Scientist: The target is a thioredoxin family protein from an unclassified Microbulbifer.

Target sequence: MEGGEQPAEMAYDWHRYDKALLTEALDNGRPVFIDYTAAWCITCQVNKKLVLDTPSVQALFKKNNVLLIRADWTRYNPEITQALQNLGRNSVPVYAWYPAGEKKPELLPPLLQESLIAALFSKHLTVNSEDG

Starting nanobody, numbered sequentially: QVQLQESGGGLVQAGGSLRLSCAASGTIYRLIVGGWYRQAPGKERELVAGIVSEENTAYADSVKGRFTISRDNAKNTVYLQMNSLKPEDTAVYYCAVVVRESPDDEDEYQYWGQGTQVTVSS

This is the structural model for those sequences.
């Protein structure tokens, strides 16, 4: 049961982790960014404040129609634990980037910068989405 | 393994200042992120400040402008300068650090301090 703190309080359209939502987005070729995070994770909180939840980064995600999923692992939710294990991980932060049309994610470094996010949408990435 | 030694807490009157220190020792190749959380009685633990570098710092809104986080890479130490203290800053303050333990291990590990009490009297 989700209690009363539904992610409707998300300031930047972050969806809670939902495997069906993810699968549908990937099947439709929509780009997806998953923020695997926890309240106790200091790196996660720094990345949120300095990068992910900034207006400039949010504008990049919106411009590129990115589905944003924030997978909250604060209490070691078993579904999220399994998703991390499927990525070969047992800790947070993990940032999974699914380029448009791709079903296999790229894992970003644990410490983020705005430039790293901007690079996900560079001309080189756009050309590579055509499977050249 | 990494051990954290916190110091600098105590009792101070409102408007006063304290400087917290958190010295990390052990298997440290590089300290990646440092920070401070606090927990007041009956409340959840909250981020106070985090630091990657002098230019990459984050603060809770309630402390911005009053608290300054810094680090000394040579000593693997993180500091929190707390100025203009208010009674609502009363809490146990916990240091946290994230380290890489070797140049060959890309994994990062987070460690916690034991906590140090800060009490601000009116």
């Amino acid at each position: 049961m989700e209690g009363g703190e539904q992610p409707a309080e998300m300031a930047y359209d972050w969806h809670r982790y939902d495997k069906a939502l993810l699968t549908e987005a990937l099947d439709n070729g929509r780009p997806v960014f998953i923020d695997y995070t926890a309240a106790w994770c200091i790196t996660c909180q720094v990345n949120k404040k300095l990068v992910l939840d900034t207006p400039s980064v949010q504008a990049l995600f919106k411009k590129n129609n990115v589905l944003l999923i924030r997978a909250d692992w604060t209490r070691y939710n078993p579904e999220i634990t399994q998703a991390l294990q499927n990525l070969g991980r047992n800790s947070v932060p993990v940032y999974a980037w699914y380029p448009a049309g791709e079903k296999k994610p790229e894992l970003l470094p644990p410490l983020l910068q705005e430039s790293l996010i901007a690079a996900l949408f560079s001309k080189h990435l756009t050309v590579n989405s055509e499977d050249g | 393994q990494v051990q954290l030694q916190e110091s600098g807490g105590g009792l101070v009157q409102a408007g006063g200042s304290l400087r917290l220190s958190c010295a990390a020792s052990g298997t440290i190749y590089r300290l990646i992120v440092g920070g401070w959380y606090r927990q007041a009685p009956g409340k959840e633990r909250e981020l106070v400040a985090g630091i990657v570098s002098e230019e990459n710092t984050a603060y809770a809104d309630s402390v911005k402008g009053r608290f300054t986080i810094s680090r000394d890479n040579a000593k693997n130490t993180v500091y929190l300068q707390m100025n203009s203290l208010k009674p609502e800053d009363t809490a146990v303050y916990y240091c946290a650090v994230v380290v890489r333990e070797s140049p060959d291990d890309e994994d990062e590990y987070q460690y916690w301090g034991q906590g140090t009490q800060v009490t601000v009297s009116s």

All structures and outcomes here are computed, with each effect inferred by comparing predicted interfaces rather than measured.

The first step is Val98Trp in the binder's CDR3, where valine grazes the target's Ile42 and Thr43. Would this variant beat the reference, our starting design, at binding?

Colleague: Probably not; it is predicted to fall far short. No reliable pose emerges, likely because tryptophan's double ring cannot fit so close to the target's helix.

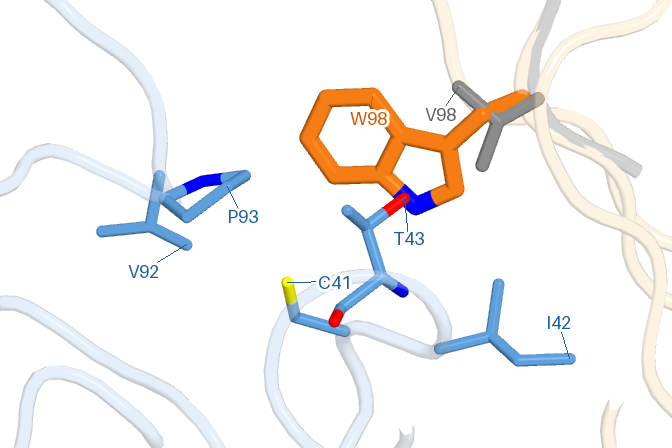
Val98Trp overlaid on the reference pose near target Cys41, Ile42 and Thr43, with the old side chain gray, the new one orange and target residues blue. In every panel, a dashed line is a polar contact in that particular model; the text counts only contacts that most of the models share.

Scientist: Next is Gly50Lys/Val52Asn/Tyr59Val in CDR2. Gly50 brushes target Ile42 and Val46, Val52 rests on Leu111, and Tyr59 skims Lys49. What is the net effect?

Colleague: A large predicted loss in binding, with no dependable pose. Placing charged and polar groups against hydrophobic residues may be costly, but the three substitutions can't be separated.

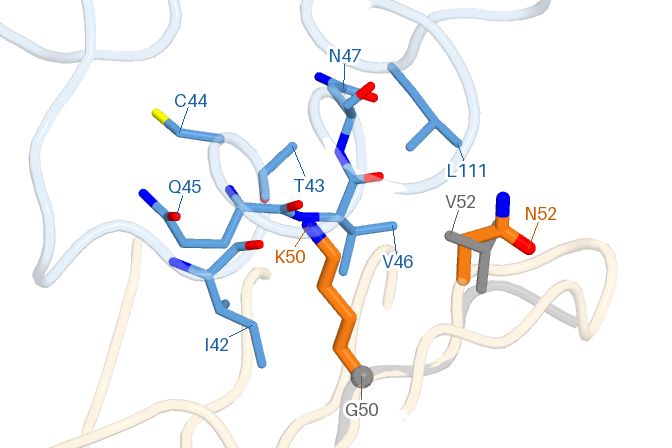
Val52Asn and Gly50Lys overlaid on the reference pose near target Ile42, Val46 and Leu111.

Scientist: Gly34His/Val52Ala/Tyr59Phe changes two of those positions again, plus a CDR1 glycine that just reaches target Ile42. Might it bind more poorly?

Colleague: Yes, poorer binding is expected. His34 and Ala52 keep the old contacts, and Phe59's backbone hydrogen-bonds to target Lys49. Binder Tyr37 gains hydrogen bonds too, but Ala58 loses its packing against target Leu50, and Gln110 against Ile42. The binder may be sitting slightly differently.

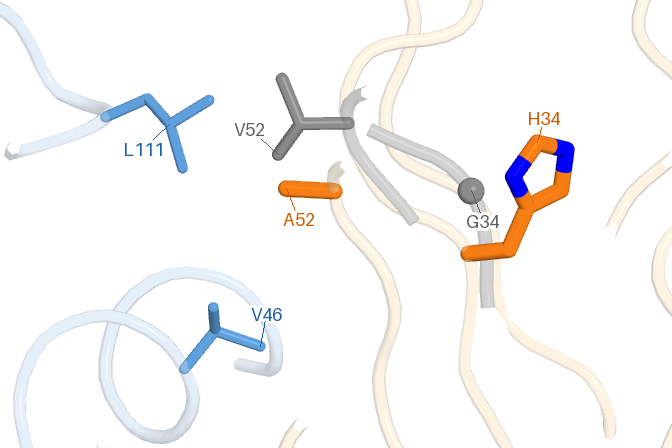
Val52Ala and Gly34His, with target Val46 and Leu111.

Scientist: Take Val52Ala alone, shortening the side chain on target Leu111. Does binding rise?

Colleague: No, it stays flat in the prediction. Alanine still reaches Leu111, so a small nonpolar group seems sufficient. The previous loss therefore probably involves His34 or Phe59.

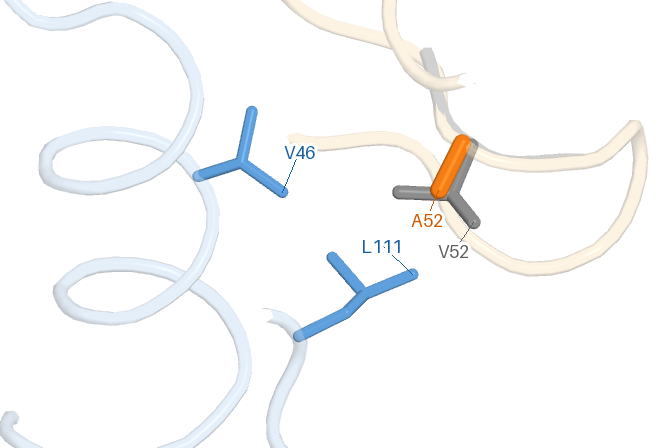
Val52Ala beside target Val46 and Leu111.

Scientist: In Gly50Ile/Asn56Asp/Thr57Asp, the glycine lies near target Ile42 and Val46, and the other two CDR2 residues graze Leu50. Would this outperform the reference?

Colleague: Probably not; they are predicted to be even. Ile50 packs against target Ile42, Val46 and Lys49, and Asp56 against Leu50. So position 50 has room for a hydrophobic side chain, though two acids near a leucine may offset any benefit.

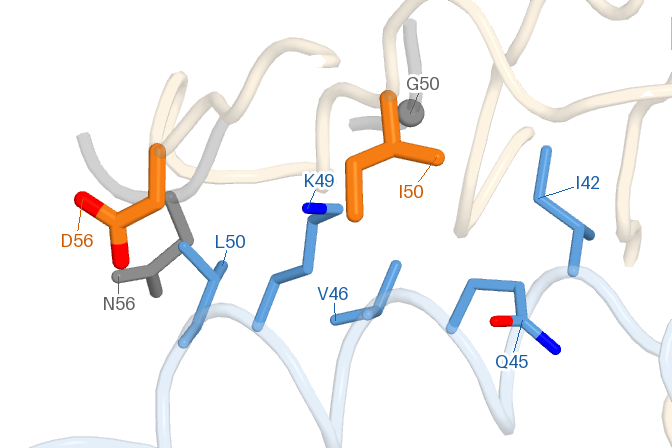
Gly50Ile and Asn56Asp, with target Ile42, Val46, Lys49 and Leu50.

Scientist: What does Glu108Asn do to binding? That CDR3 glutamate only brushes target Pro110.

Colleague: It gives a predicted net gain and becomes the reference. Asparagine touches Pro110 just as lightly, while the binder's framework Leu47 adds packing against target Gln45. The contacts explain little, but removing a charge beside a nonpolar ring may help.

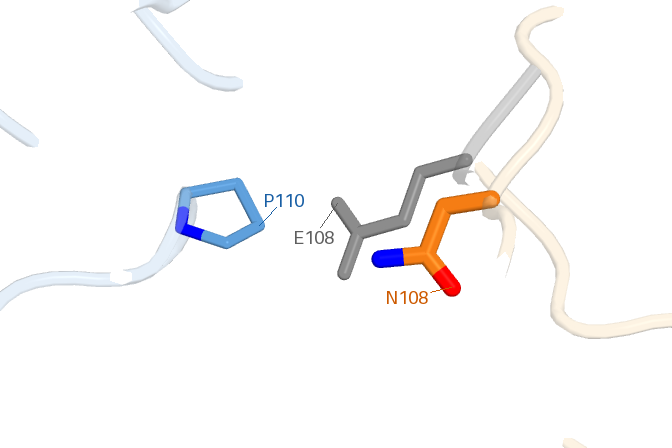
Glu108Asn next to target Pro110.

Scientist: Now Ala96Phe, at the base of CDR3, where alanine grazes target Ile42. Should we expect weaker binding?

Colleague: Yes, far weaker in the prediction, and the complex has no trustworthy pose. Ile42 is already surrounded by binder residues, so a phenyl ring probably crowds it out.

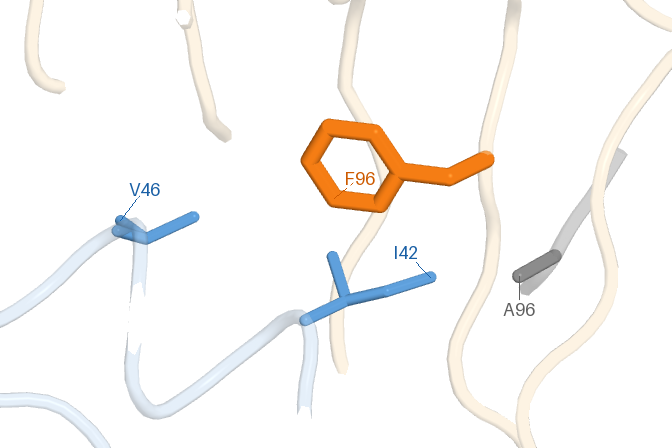
Ala96Phe with target Ile42 and Val46.

Scientist: Does binding rise after Gly50Lys/Ile51Tyr? Both CDR2 residues lightly touch target Val46, and the glycine also Ile42.

Colleague: No, predicted binding falls sharply, with no credible pose. Both variants containing Lys50 behave this way, whereas isoleucine is tolerated. That suggests a penalty for burying charge, although lysine never appears alone.

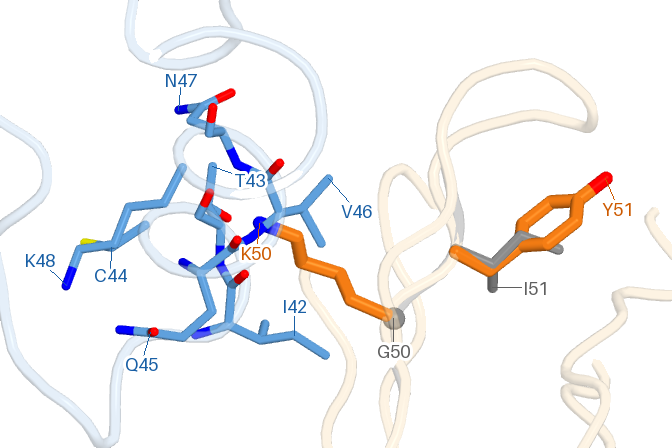
Gly50Lys and Ile51Tyr overlaid on the reference pose near target Ile42, Gln45 and Val46.

Scientist: Pro103Arg changes a CDR3 residue with no consistent target contact. Would it bind better than the reference?

Colleague: Probably not; the prediction is a tie. Arginine finds no steady partner either, presumably lying too far from the target. Binder Trp112 loses its packing against target Trp40, without evident cost.

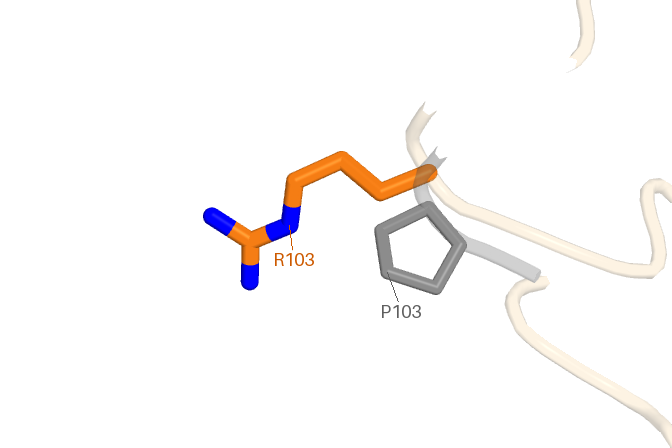
Pro103Arg, with no target residue close enough to be drawn.

Scientist: Consider Ala58Phe/Asn108Leu. The CDR2 alanine sits against target Lys49 and Leu50, and the asparagine skims Pro110. What is the net effect?

Colleague: A predicted gain in binding, so both are carried forward. Phe58 spreads across target Gln45, Val46, Lys49 and Leu50, while Leu108 packs properly against Pro110. Binder Val52 also settles onto target Val46, and Ala96 onto Ile42. Covering more nonpolar surface is the likely reason, though neither substitution can be credited alone.

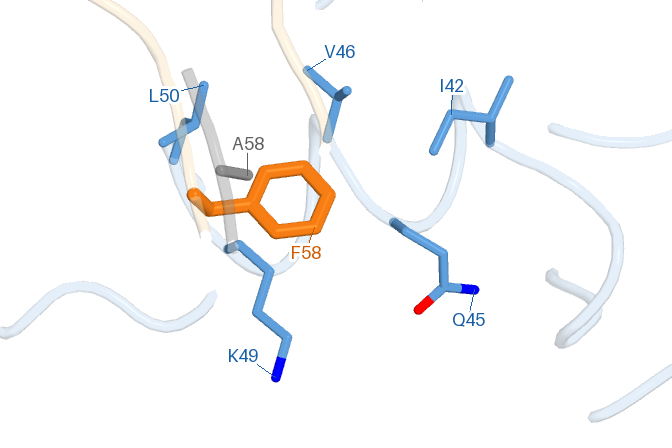
Ala58Phe with target Gln45, Val46, Lys49 and Leu50.

Scientist: Next is Asn56Arg/Val98Ala/Asp107Glu. Asn56 grazes target Leu50, Val98 grazes Ile42 and Thr43, and Asp107 in CDR3 has no stable partner. Might binding be poorer?

Colleague: No; it is predicted to be better, and this becomes the reference. Arg56 hydrogen-bonds to the backbone of target Leu112, Ala98 keeps the light contacts, and Glu107 just reaches Arg89. Arginine's long reach is an appealing explanation, but less bulk at 98 or an acid near Arg89 could also contribute.

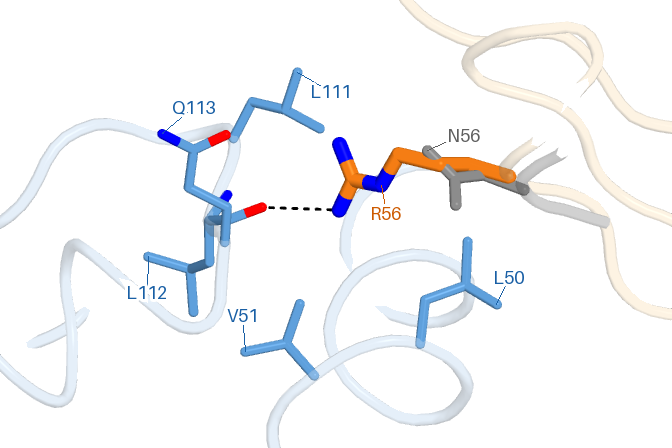
Asn56Arg with target Leu50, Leu111, Leu112 and Gln113.

Scientist: Ile32Val/Leu108Ile alters the CDR1 residue resting on target Leu111 and the leucine on Pro110. Does binding go up?

Colleague: No, it is expected to stay level. Val32 only skims Leu111, while Ile108 keeps Pro110 and adds Thr43. A small loss and a small gain may cancel.

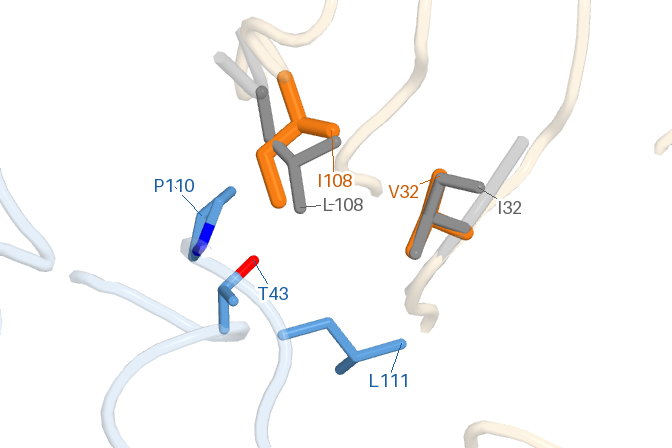
Leu108Ile and Ile32Val, with target Thr43, Pro110 and Leu111.

Scientist: In Val52Trp/Ala96Met, the valine lies against target Val46 and Leu111, and the alanine against Ile42. Would this beat the reference?

Colleague: Probably not; it is predicted to fall well behind. Trp52 extends to target Leu112 and Gln113, and Met96 still meets Ile42. However, binder Arg56 loses its hydrogen bond. Binder Gln110 loses its bond to target Trp40 and its packing against Ile42, though it gains a bond to Val92. The added bulk probably displaces useful interactions.

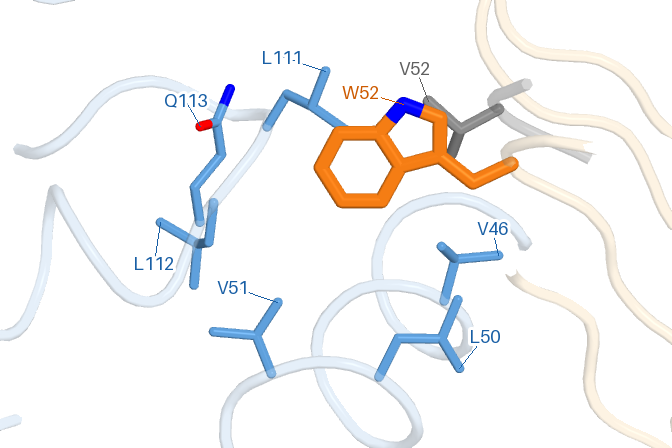
Val52Trp with target Val46, Leu111, Leu112 and Gln113.

Scientist: What is the effect of Gly34Val/Val97Tyr? These CDR1 and CDR3 residues each lightly touch target Ile42.

Colleague: A net loss in predicted binding. Val34 still only brushes Ile42, and Tyr97 has no lasting contact. Those changes hardly explain the result; the larger side chains may disturb the nanobody's own packing.

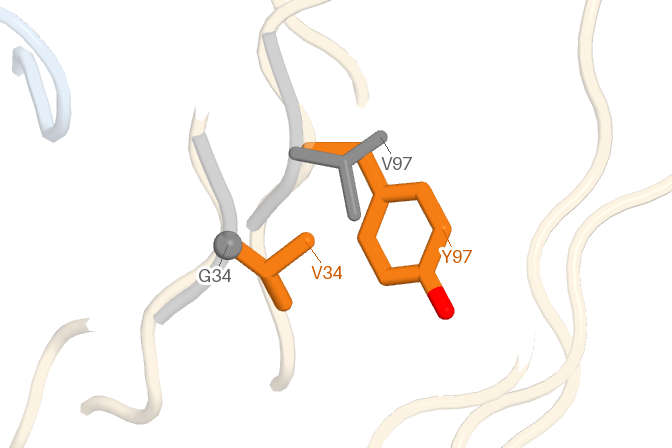
Gly34Val and Val97Tyr, with no target residue near enough to be drawn.

Scientist: Gly35Lys/Leu108Tyr replaces a CDR1 glycine grazing target Ile42 and the leucine on Pro110. Might it bind less well?

Colleague: Yes, much poorer binding is expected, and no convincing pose is found. Lysine could force charge and bulk into the space around Ile42, or tyrosine could be too large beside Pro110.

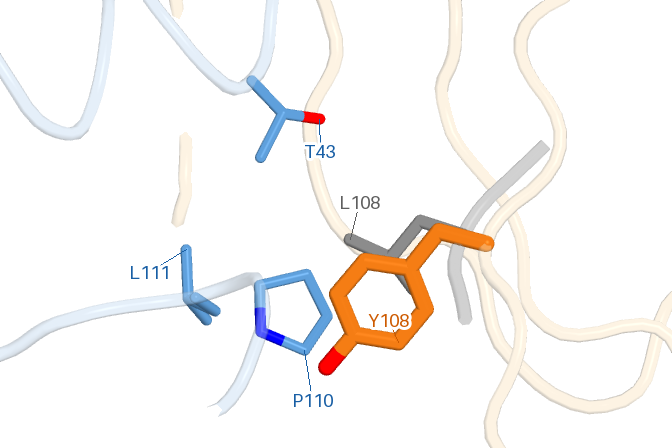
Leu108Tyr overlaid on the reference pose near target Thr43, Pro110 and Leu111.

Scientist: Does binding rise with Gly34Asp/Ile51Ala/Phe58Tyr? Gly34 skims target Ile42, Ile51 skims Val46, and Phe58 covers Gln45, Val46, Lys49 and Leu50.

Colleague: No, the prediction is flat. Asp34 and Ala51 keep their faint contacts, while Tyr58 packs only against Lys49. Binder Ile32 loses its packing against target Leu111, and Gln110 gains some against Cys41. The contacts don't explain the tie, but it shows that position 34 need not be glycine.

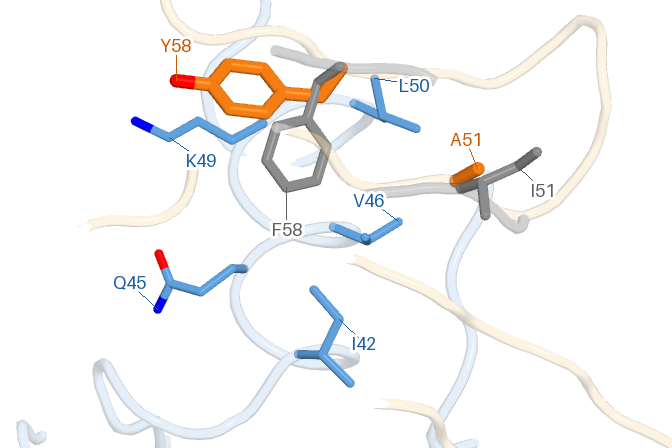
Phe58Tyr and Ile51Ala, with target Gln45, Val46, Lys49 and Leu50.

Scientist: Now Ile32Val/Val33Phe/Leu108Gln. Ile32 rests on target Leu111, its CDR1 neighbor Val33 on Ile42, Thr43 and Val46, and Leu108 on Pro110. Would this surpass the reference?

Colleague: Probably not; it is predicted to be far weaker. Gln108 keeps Pro110 and hydrogen-bonds to target Thr43, but Val32 loses contact and Phe33 trades Ile42 for Leu111. Binder Tyr37 and Val52 lose packing, and Arg56 its hydrogen bond. Since Val32 was tolerated earlier, I suspect the ring wedges the surfaces apart, though it isn't isolated.

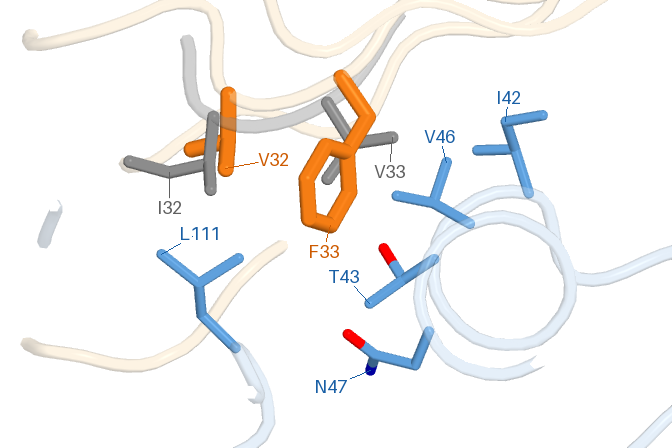
Val33Phe and Ile32Val, with target Ile42, Thr43, Val46 and Leu111.

Scientist: What about the net effect of Gly35Asp/Leu108Tyr, again replacing the glycine by target Ile42 and the leucine on Pro110?

Colleague: A large predicted loss, without a reliable pose. Either charge at 35 might be unwelcome near Ile42, but both variants share Tyr108, so the cause remains open.

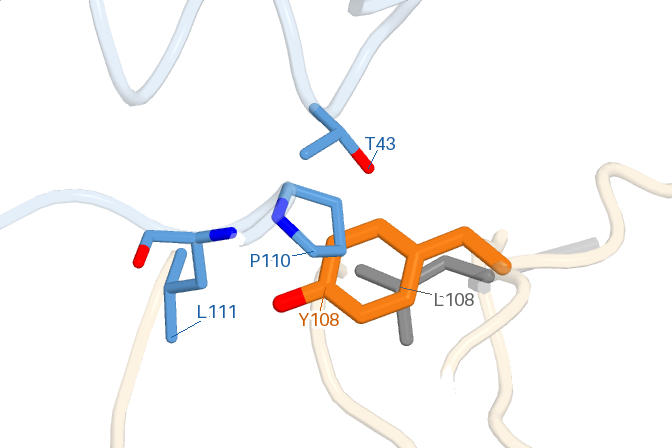
Leu108Tyr overlaid on the reference pose beside target Thr43, Pro110 and Leu111.

Scientist: Which design is best overall?

Colleague: The one carrying Asn56Arg/Ala58Phe/Val98Ala/Asp107Glu/Glu108Leu. It is predicted to bind far better than the start, with a confidently modelled interface.

Its sequence: QVQLQESGGGLVQAGGSLRLSCAASGTIYRLIVGGWYRQAPGKERELVAGIVSEERTFYADSVKGRFTISRDNAKNTVYLQMNSLKPEDTAVYYCAVAVRESPDDEELYQYWGQGTQVTVSS

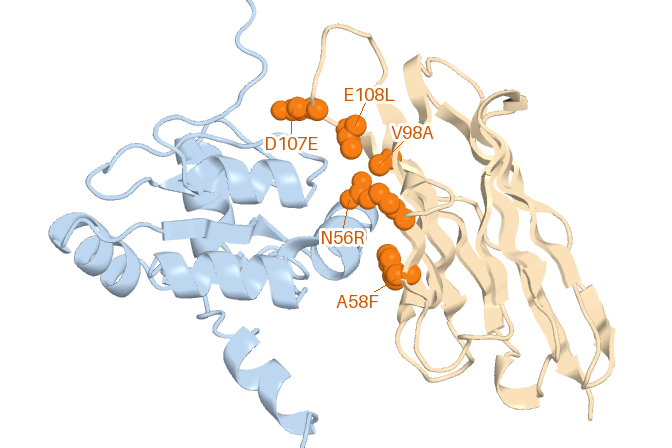
The final complex, with the target pale blue, the binder pale orange and side chains that differ from the start as orange spheres.

Scientist: So what does this target want from a binder?

Colleague: The predictions favor a close, mostly hydrophobic fit around the target's Ile42, lined by the binder's Val33, Tyr37, Ala96 and Gln110. Polar groups are useful where they meet target backbone: Tyr37 bonds to Ala39, Gln110 to Trp40 and Ile42, and Arg56 to Leu112. The binder's framework adds Trp112 against target Trp40 and Leu47 against Gln45.

Around that center, the favored design has an aromatic ring at binder position 58 over the target's helix, modest aliphatic side chains at 32 and 52 against Leu111, and leucine at 108 against Pro110, where isoleucine also appears acceptable.

The predictions argue most directly against large rings at binder positions 96 and 98. With less certainty, since these came in combinations, they also disfavor large rings at 33, 52 and 108, charge at 35 and lysine at 50. Extra contacts seem worthwhile only when they leave the fit around target Ile42 and the backbone hydrogen bonds intact.